Mutating a helical minibinder against a bS18 acetyltransferase

The starting design is a 92-residue minibinder that rests its first and third helices on the target, a [ribosomal protein bS18]-alanine N-acetyltransferase from unclassified Porticoccaceae. Nothing here has been tested in the laboratory: every structure and every effect on binding is a model's prediction.

Target sequence: MDARDLAQVAAIEVEVTADPWSAKQFQQSLEDHQCLVICRQNADPTAPIGYMVMCTVLDQAEILNIAIDPKYQGHRFGSQLLNYGLRSLPEVIQEVLLEVRVSNFPAISLYFNYGFIEVGRRRDYYRTEFGREDAILMTLQRAVVDAGSVQS

Starting binder: MSEAERARAERERRFARQLEAVLRLYREARRTGDLSRLETAFSALEMIAGQVEGNPEMSDEERRRYLERLAELREALLRARARLERQRAENR

Folding the sequences together gives this model.
């Protein structure tokens, strides 16, 4: 992700959540966080169809935002983006955390199938059109693989 | 395991728990925009740093390793505070 992606990323963000990040928040994340985009192969113009923002502190990473353009949902781009983003993390990262709306069953299923487990809930955390909803707190433990034990 | 190795392992587990407590405050502050949680996180971090500096049972290498991790966390707290202050100015 770079500054040229911000307009399209912000446009997708407005379509996928009731509480969207601003373009300015994405710009600040470009300075401070790991920001990734996914694009369709051989598209012209090449524009993002999804994005992922992560931060890392010590041996932990957190997924701060991840989304796919609604037009391209159901095509496994979310699974590809999640896998690519998590595999790009430094080897020192031992744990990945995220929060997800309790109503987001497709995302929860995706995370569970990847190996995330639920470790908590936050009541009334997310805004909705007519109130608030809970967040599910999930974590993925990455096994620290000794260099000598990882054989190709 | 030797008594020295057991003591080092205990210190590592204790340090990991202390860092996790600070990290929880950091994540909560970032998610809610609550700067007072960041101030609590800074205070807890400095308390941990003092314990590491003052522990005569730590080797210089072990102490350096812990202080480097605390410095990284301090940088994350400083960036979170600056980001939240900037966002509040932009939301007026």
């Amino acid at each position: 992700m770079d500054a040229r992606d911000l307009a399209q990323v912000a446009a997708i963000e407005v379509e996928v959540t009731a509480d969207p990040w601003s373009a300015k928040q994405f710009q600040q994340s470009l300075e401070d966080h790991q920001c990734l985009v996914i694009c369709r192969q051989n598209a012209d113009p090449t524009a993002p169809i999804g994005y992922m923002v992560m931060c890392t502190v010590l041996d932990q990473a957190e997924i701060l935002n991840i989304a796919i353009d609604p037009k391209y949902q159901g095509h496994r781009f979310g699974s590809q983006l999640l896998n690519y983003g998590l595999r790009s993390l430094p080897e020192v990262i031992q744990e990945v955390l995220l929060e997800v709306r309790v109503s987001n069953f497709p995302a929860i299923s995706l995370y569970f199938n990847y190996g995330f487990i639920e470790v908590g809930r936050r009541r009334d955390y997310y805004r909705t059109e007519f109130g608030r909803e809970d967040a599910i707190l999930m974590t993925l433990q990455r096994a620290v693989v000794d260099a000598g034990s990882v054989q190709s | 395991m030797s008594e020295a190795e057991r003591a080092r392992a205990e210190r590592e587990r204790r340090f990991a728990r202390q860092l996790e407590a600070v990290l929880r405050l950091y994540r909560e502050a970032r998610r809610t925009g609550d700067l007072s949680r960041l101030e609590t996180a800074f205070s807890a971090l400095e308390m941990i740093a003092g314990q590491v500096e003052g522990n005569p049972e730590m080797s210089d290498e072990e102490r350096r390793r812990y202080l480097e991790r605390l410095a990284e966390l301090r940088e994350a707290l400083l960036r979170a505070r600056a980001r939240l202050e900037r966002q509040r100015a932009e939301n007026r």

The binder's Leu19, Leu23, Tyr26, Glu72 and Ala76 gather around the target's Val57 and Leu58. Nearby, binder Glu20 and Arg27 hydrogen-bond to target Gln60, while binder Glu28, Arg30 and Arg31 form salt bridges with target Arg122, Glu62 and Glu99. Each step mutates the current lead, the best design so far, and is compared with it.

Problem 1. Would Ala76→Pro with Arg86→His be a gain or a loss for binding?

Solution. A predicted loss. Ala76, in the third helix, packs against target Val57, and Arg86 only grazes target Gln28. The variant has no reliable placement on the target. Proline lacks the backbone NH that a helix uses for hydrogen bonding, which makes it a natural suspect, though the mutations are not separated.

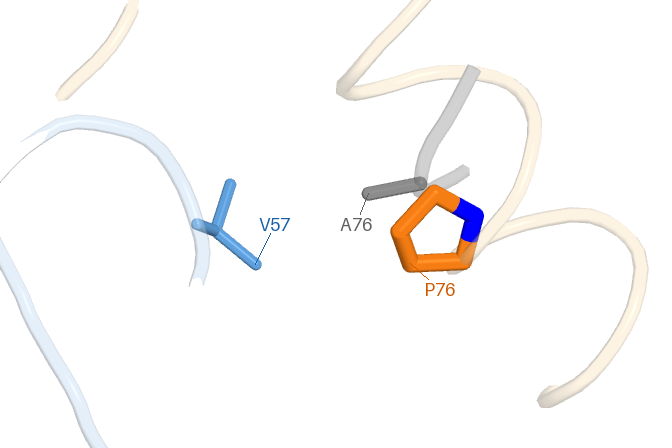
Ala76→Pro beside target Val57, with the old side chain gray, the new one orange and target residues blue. Only one of the repeated predictions is pictured each time, with dashes for its possible hydrogen bonds; some don't hold up in repeat predictions, and the text doesn't count them.

Problem 2. In which direction does Ala76→Tyr push binding?

Solution. Downward, the model predicts, and it finds no convincing arrangement of the pair. This mutation comes alone, so the result belongs to position 76. A broad, rigid ring probably fits poorly where alanine's methyl group meets target Val57.

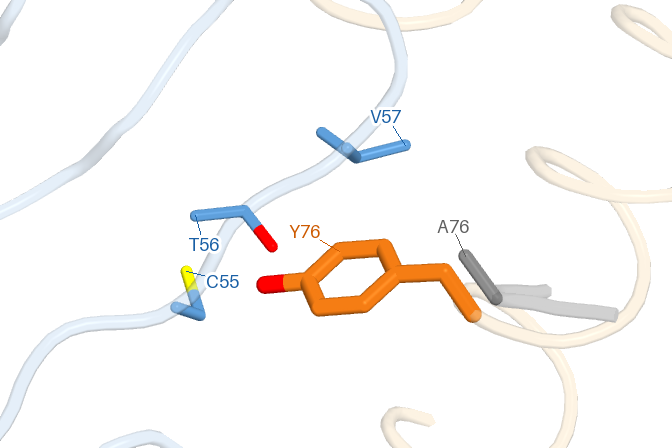
Ala76→Tyr with target Cys55, Thr56 and Val57.

Problem 3. Would a variant with Arg27→Asn and Arg86→Ala bind more weakly than the current lead, or more strongly?

Solution. More weakly, by prediction. From the first helix, Arg27 hydrogen-bonds to target Gln60 and lies against target Leu97. Asparagine may be too short to do both, and alanine gives up the light touch on target Gln28. With the complex now uncertain, neither idea can be checked.

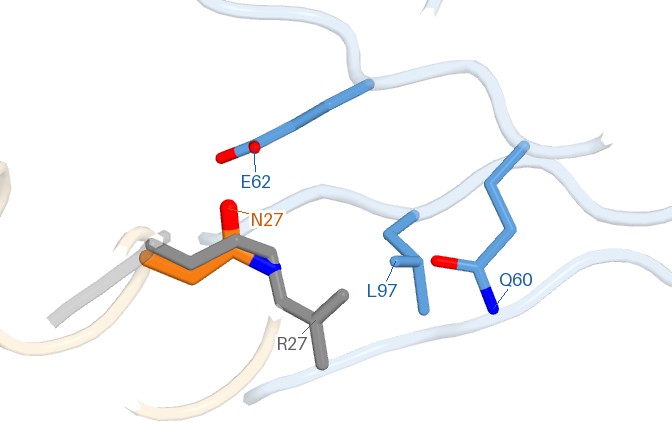
Arg27→Asn with target Gln60, Glu62 and Leu97.

Problem 4. Is Arg27→Val with Glu90→Gln a gain or a loss?

Solution. A computed loss, with no dependable binding geometry. Valine cannot hydrogen-bond to target Gln60 through its side chain, and its branched shape suits helices poorly. Glu90 merely brushes target Lys24 and Gln28, so position 27 seems the likelier cause.

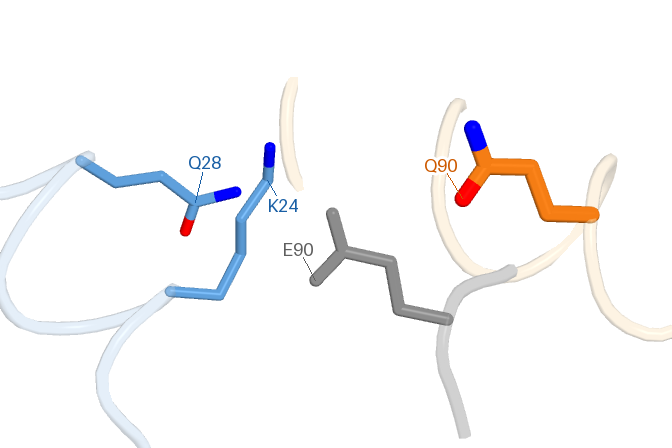
Glu90→Gln near target Lys24 and Gln28, with the variant laid onto the earlier design's pose.

Problem 5. Which way do Arg27→Lys and Arg83→Gln move binding?

Solution. Downward in the model, which cannot place the variant with confidence. Lysine keeps the charge at 27 but lacks arginine's flat group of hydrogen-bond donors, which may matter beside target Gln60. Arg83's packing on target Gln28 is also at stake, so either mutation could be responsible.

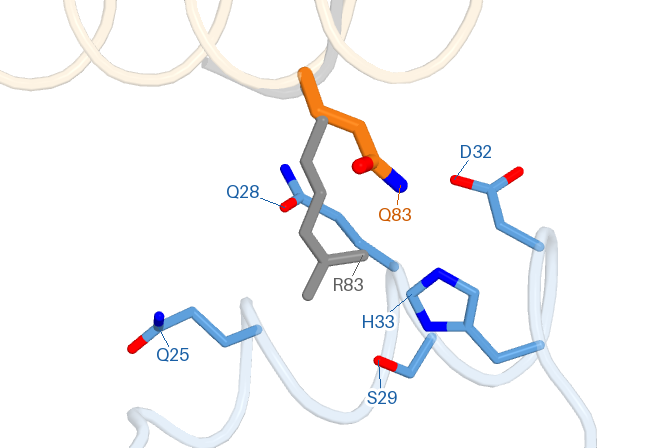
Arg83→Gln near target Gln28, Asp32 and His33, with the variant superimposed on the earlier design's pose.

Problem 6. Do Arg27→Tyr and Glu72→Asp make a weaker binder or a stronger one?

Solution. Weaker, most likely, says the prediction, and no clear docking emerges. Glu72, in the third helix, packs on target Leu58 and hydrogen-bonds to its backbone; aspartate, one carbon shorter, may fall short. Tyrosine may also be awkward in Arg27's place beside target Gln60.

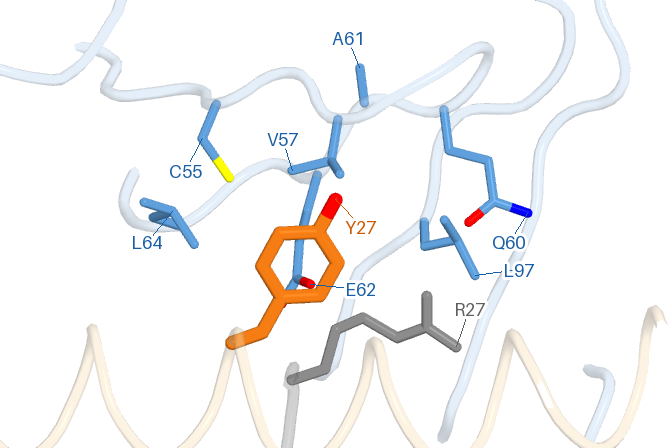
Arg27→Tyr with target Val57, Gln60, Glu62 and Leu97.

Problem 7. Would Glu20→Asp with Arg83→Val be a gain or a loss?

Solution. Neither one: predicted binding is about the same. Asp20 loses the hydrogen bond to target Gln60, but also escapes the close approach to the like-charged target Glu95. Val83 only skims target Gln28 and Asp32, where arginine packs on the former. These contacts may be minor here, or the effects may cancel. The starting design remains the current lead.

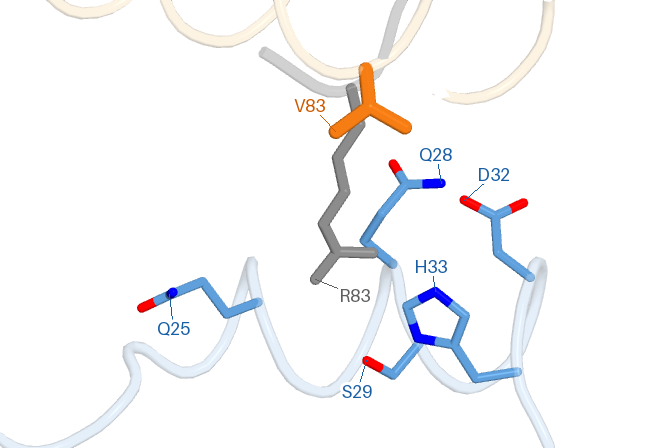
Arg83→Val with target Gln28, Asp32 and His33.

Problem 8. In which direction do Arg30→Glu and Gln87→Leu push binding?

Solution. Upward, by a large predicted margin. Position 30 trades its salt bridge with target Glu62 for a hydrogen bond to target His33. Late in the third helix, Leu87 packs against target Lys24, Gln25 and Gln28, where glutamine makes only glancing contact. Polar side chains have carbon-rich stems, which plausibly give leucine a surface to rest on.

Elsewhere, binder Arg31 now packs on target Glu62, binder Thr32 meets target Tyr125, and binder Arg83 hydrogen-bonds to target His33. The credit cannot be divided, and both mutations enter the current lead.

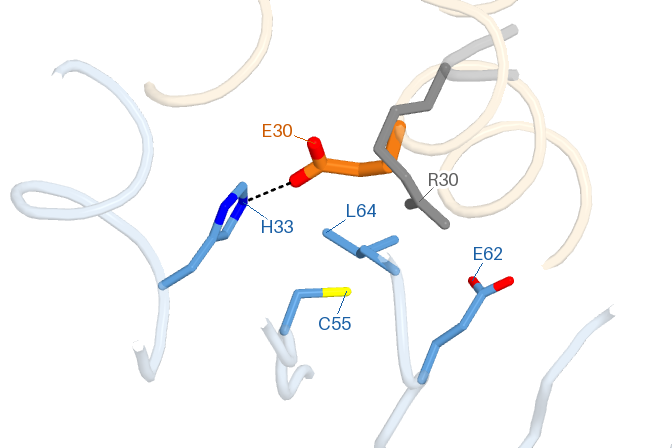
Arg30→Glu with target His33, Glu62 and Leu64.

Problem 9. With Leu73→Arg and Arg86→Lys, is binding weaker or stronger?

Solution. Much weaker, as computed, with no trustworthy complex. Leu73 only fringes target Val57 and Leu58, but arginine would bring a charge to that nonpolar patch. In the current lead, Arg86 packs on target Gln28 and forms a salt bridge with target Glu31, which lysine may not reproduce.

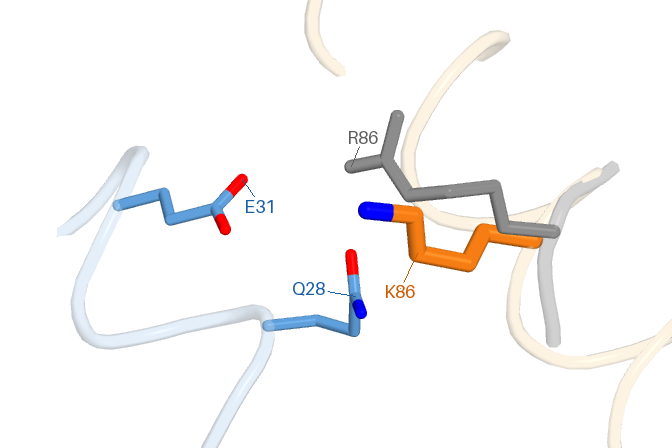
Arg86→Lys near target Gln28 and Glu31, with the variant laid onto the earlier design's pose.

Problem 10. Does Glu28→Val with Glu30→Met bring a gain or a loss?

Solution. A large predicted loss, leaving the binder's position unresolved. Binder Glu28 lies against target Arg122 and pairs with its charge, while Glu30 hydrogen-bonds to target His33. Nonpolar replacements are ill equipped for either role, so the first helix probably loses polar anchoring.

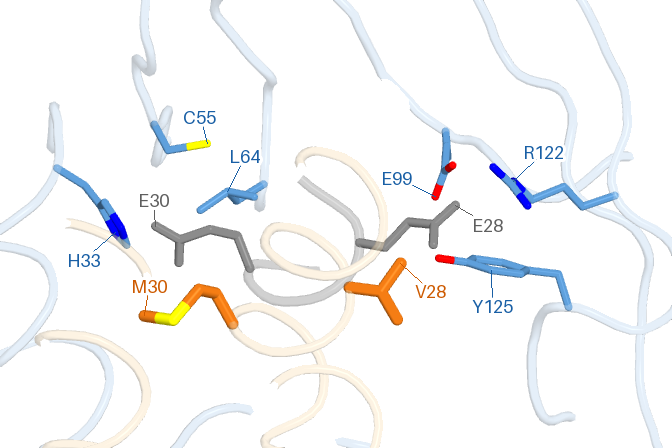
Glu28→Val and Glu30→Met with target His33, Leu64, Arg122 and Tyr125.

Problem 11. Where does Ala76→Lys send binding?

Solution. Upward, according to the model. Lysine keeps the packing on target Val57 and adds a hydrogen bond to the backbone of target Thr56. Unlike tyrosine or proline, it is slender and flexible, which may let it lie along the valine and reach a carbonyl beyond.

The surroundings shift too. Binder Arg27 and Arg79 gain salt bridges with target Glu62 and Asp32, respectively, and binder Glu30 packs on target His33. The binder's Arg31 and Thr32 lose their recently gained packing, and its Glu72 loses the backbone hydrogen bond. Lys76 joins the current lead.

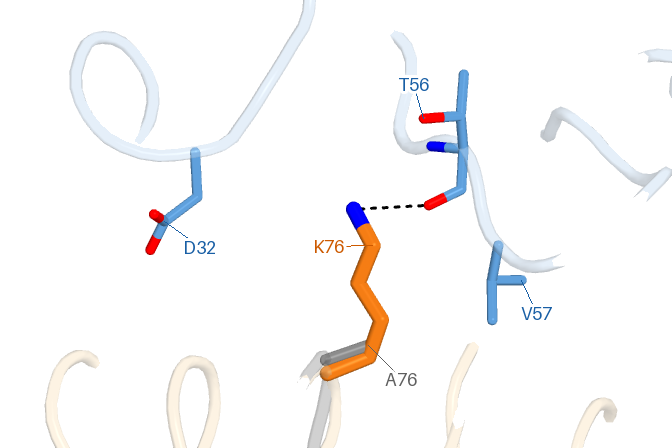
Ala76→Lys with target Asp32, Thr56 and Val57.

Problem 12. Would Leu23→Tyr with Arg31→His bind more weakly or more strongly?

Solution. Far more weakly, the prediction says, and without a settled placement. Leu23 fits against target Val57 and Leu58, where tyrosine may be too bulky. Binder Arg31 bridges target Glu62 and Glu99, a job that a shorter, mostly neutral histidine is unlikely to take over.

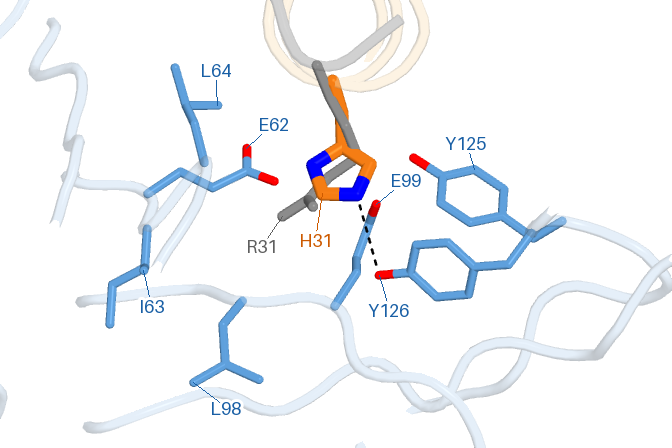
Arg31→His with target Glu62, Glu99 and Tyr125.

Problem 13. Are Arg86→Leu and Leu87→Lys a gain or a loss?

Solution. A large computed loss. Leu86 gives up the hydrogen bond to target Gln28 and the salt bridge with target Glu31. Lys87 packs on target Gln25 but no longer on target Lys24 or Gln28. Binder Arg83 also loses its bond to target His33, and binder Arg24 approaches the like-charged target Arg122. This end of the helix appears to prefer its charge at 86 and its nonpolar group at 87.

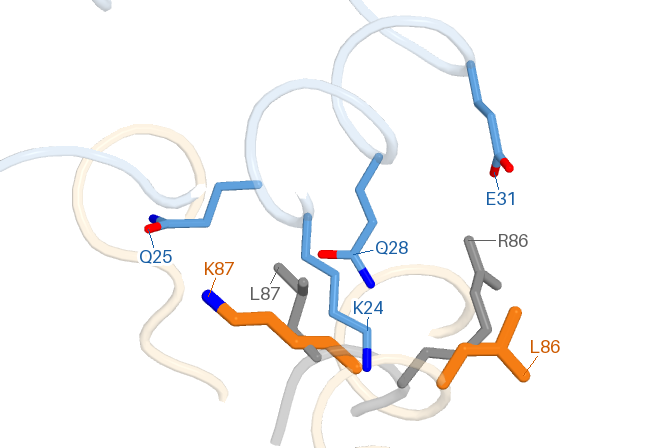
Arg86→Leu and Leu87→Lys with target Lys24, Gln25, Gln28 and Glu31.

Problem 14. In which direction do Arg27→His and Glu72→Leu push binding?

Solution. Upward, by prediction. His27 gives up arginine's salt bridge with target Glu62 and its packing on target Leu97, but hydrogen-bonds to both target Gln60 and Glu62 and still packs on the latter. Its compact ring may suit this site in a way that asparagine, valine, lysine and tyrosine do not, although every one of these comes with a second mutation.

Leu72 packs on target Leu58, a nonpolar match where glutamate has already lost its hydrogen bond. Binder Thr32 regains target Tyr125, and binder Arg79 bonds to the backbone of target Glu31. The pair passes into the current lead.

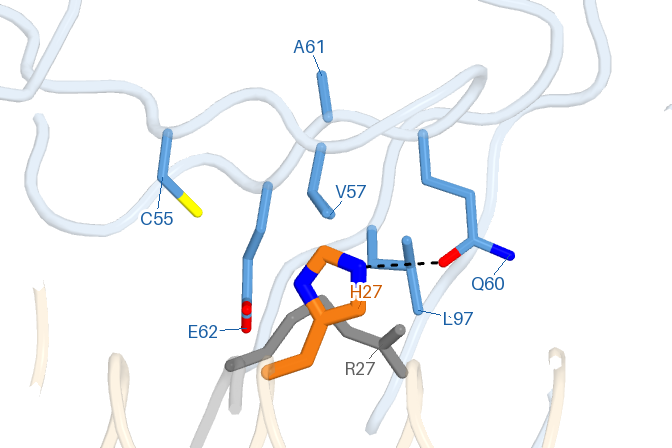
Arg27→His with target Gln60, Glu62 and Leu97.

Problem 15. Is a variant with Gln51→His and Leu72→Glu weaker or stronger?

Solution. Much weaker in the model, which offers no firm docking. Gln51, in the second helix, has no lasting contact with the target. Restoring Glu72 puts a charge back beside target Leu58, which may be costly, but earlier leads tolerate that glutamate and the histidine may share the blame.

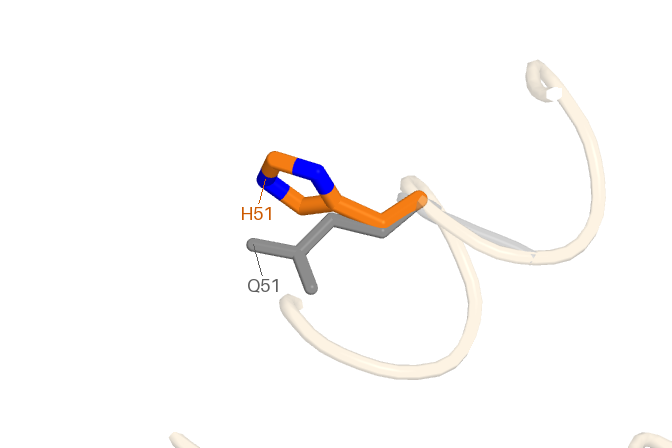
Gln51→His, with the variant laid onto the earlier design's pose and no target residue near enough to draw.

Problem 16. Would Gln51→His with Arg88→Glu be a gain or a loss?

Solution. A predicted loss. Neither position holds a steady contact with the target, before or after, so the contacts do not explain this result.

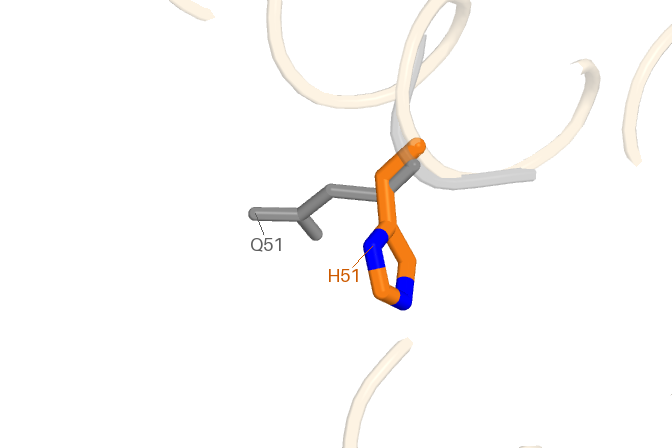
Gln51→His, with no target residue close enough to show.

Problem 17. Which way does Arg88→Glu alone move binding?

Solution. Nowhere; predicted binding stays roughly put, and the current lead stands. Position 88, in the third helix, stays clear of the target with either charge. The previous loss therefore points to His51, alone or in combination, perhaps through an effect on the binder's own fold.

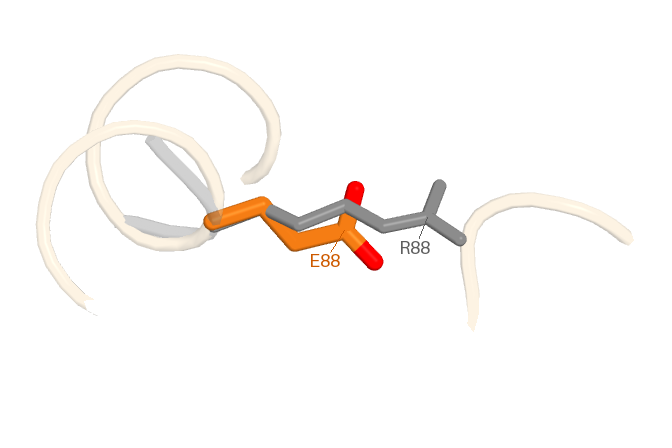
Arg88→Glu, with no target residue within drawing range.

Problem 18. Would the Leu23→Asp variant bind more weakly or more strongly?

Solution. Far more weakly, as modelled, with no credible complex. In the current lead, Leu23 packs against target Val57, Leu58 and Gln60. Aspartate probably both removes that nonpolar contact and forces a charge into a place poorly supplied with water.

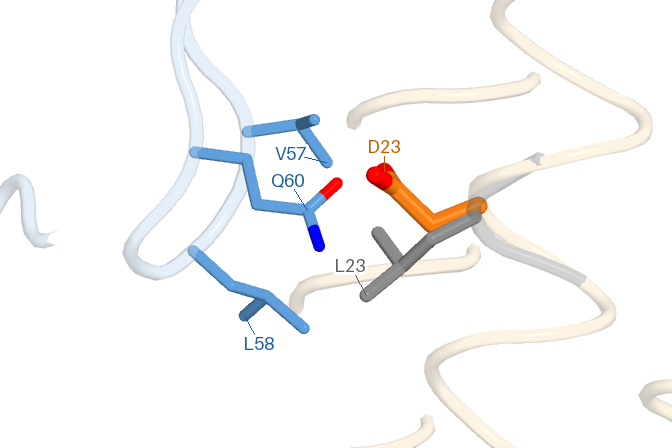
Leu23→Asp with target Val57, Leu58 and Gln60, the variant superimposed on the earlier design's pose.

The best design overall comes from step 14 and carries Arg27→His, Arg30→Glu, Glu72→Leu, Ala76→Lys and Gln87→Leu. Its interface is modelled with confidence, and it is predicted to bind far better than the starting design.

Final binder: MSEAERARAERERRFARQLEAVLRLYHEAERTGDLSRLETAFSALEMIAGQVEGNPEMSDEERRRYLERLALLREKLLRARARLERLRAENR

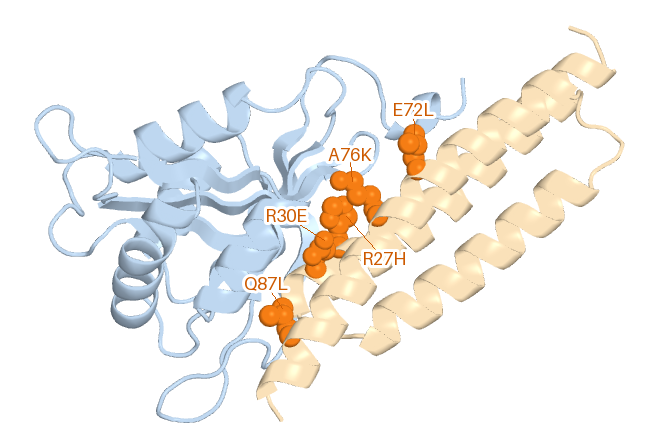
The final complex, with the target pale blue, the binder pale orange and side chains that differ from the start as orange spheres.

So what does this target want? Around its Val57 and Leu58, the predictions favor nonpolar cover from binder Leu19, Leu23, Tyr26 and Leu72, with a flexible Lys76 reaching the backbone of target Thr56. Along the first helix they favor matched polar partners: binder His27 for target Gln60 and Glu62, binder Glu28 for target Arg122, binder Glu30 for target His33, and binder Arg31 for target Glu62 and Glu99. On the third helix, the favored design sets arginines 79, 83 and 86 against target Glu31 and Asp32, and Leu87 against target Lys24, Gln25 and Gln28.

The predictions argue most directly against aspartate at binder position 23 and tyrosine at 76. On the looser evidence of paired mutations, they also disfavor proline at 76, tyrosine at 23, arginine at 73, histidine at 51, stripping the charges from 28, 30, 31 or 86, and lysine in place of Leu87.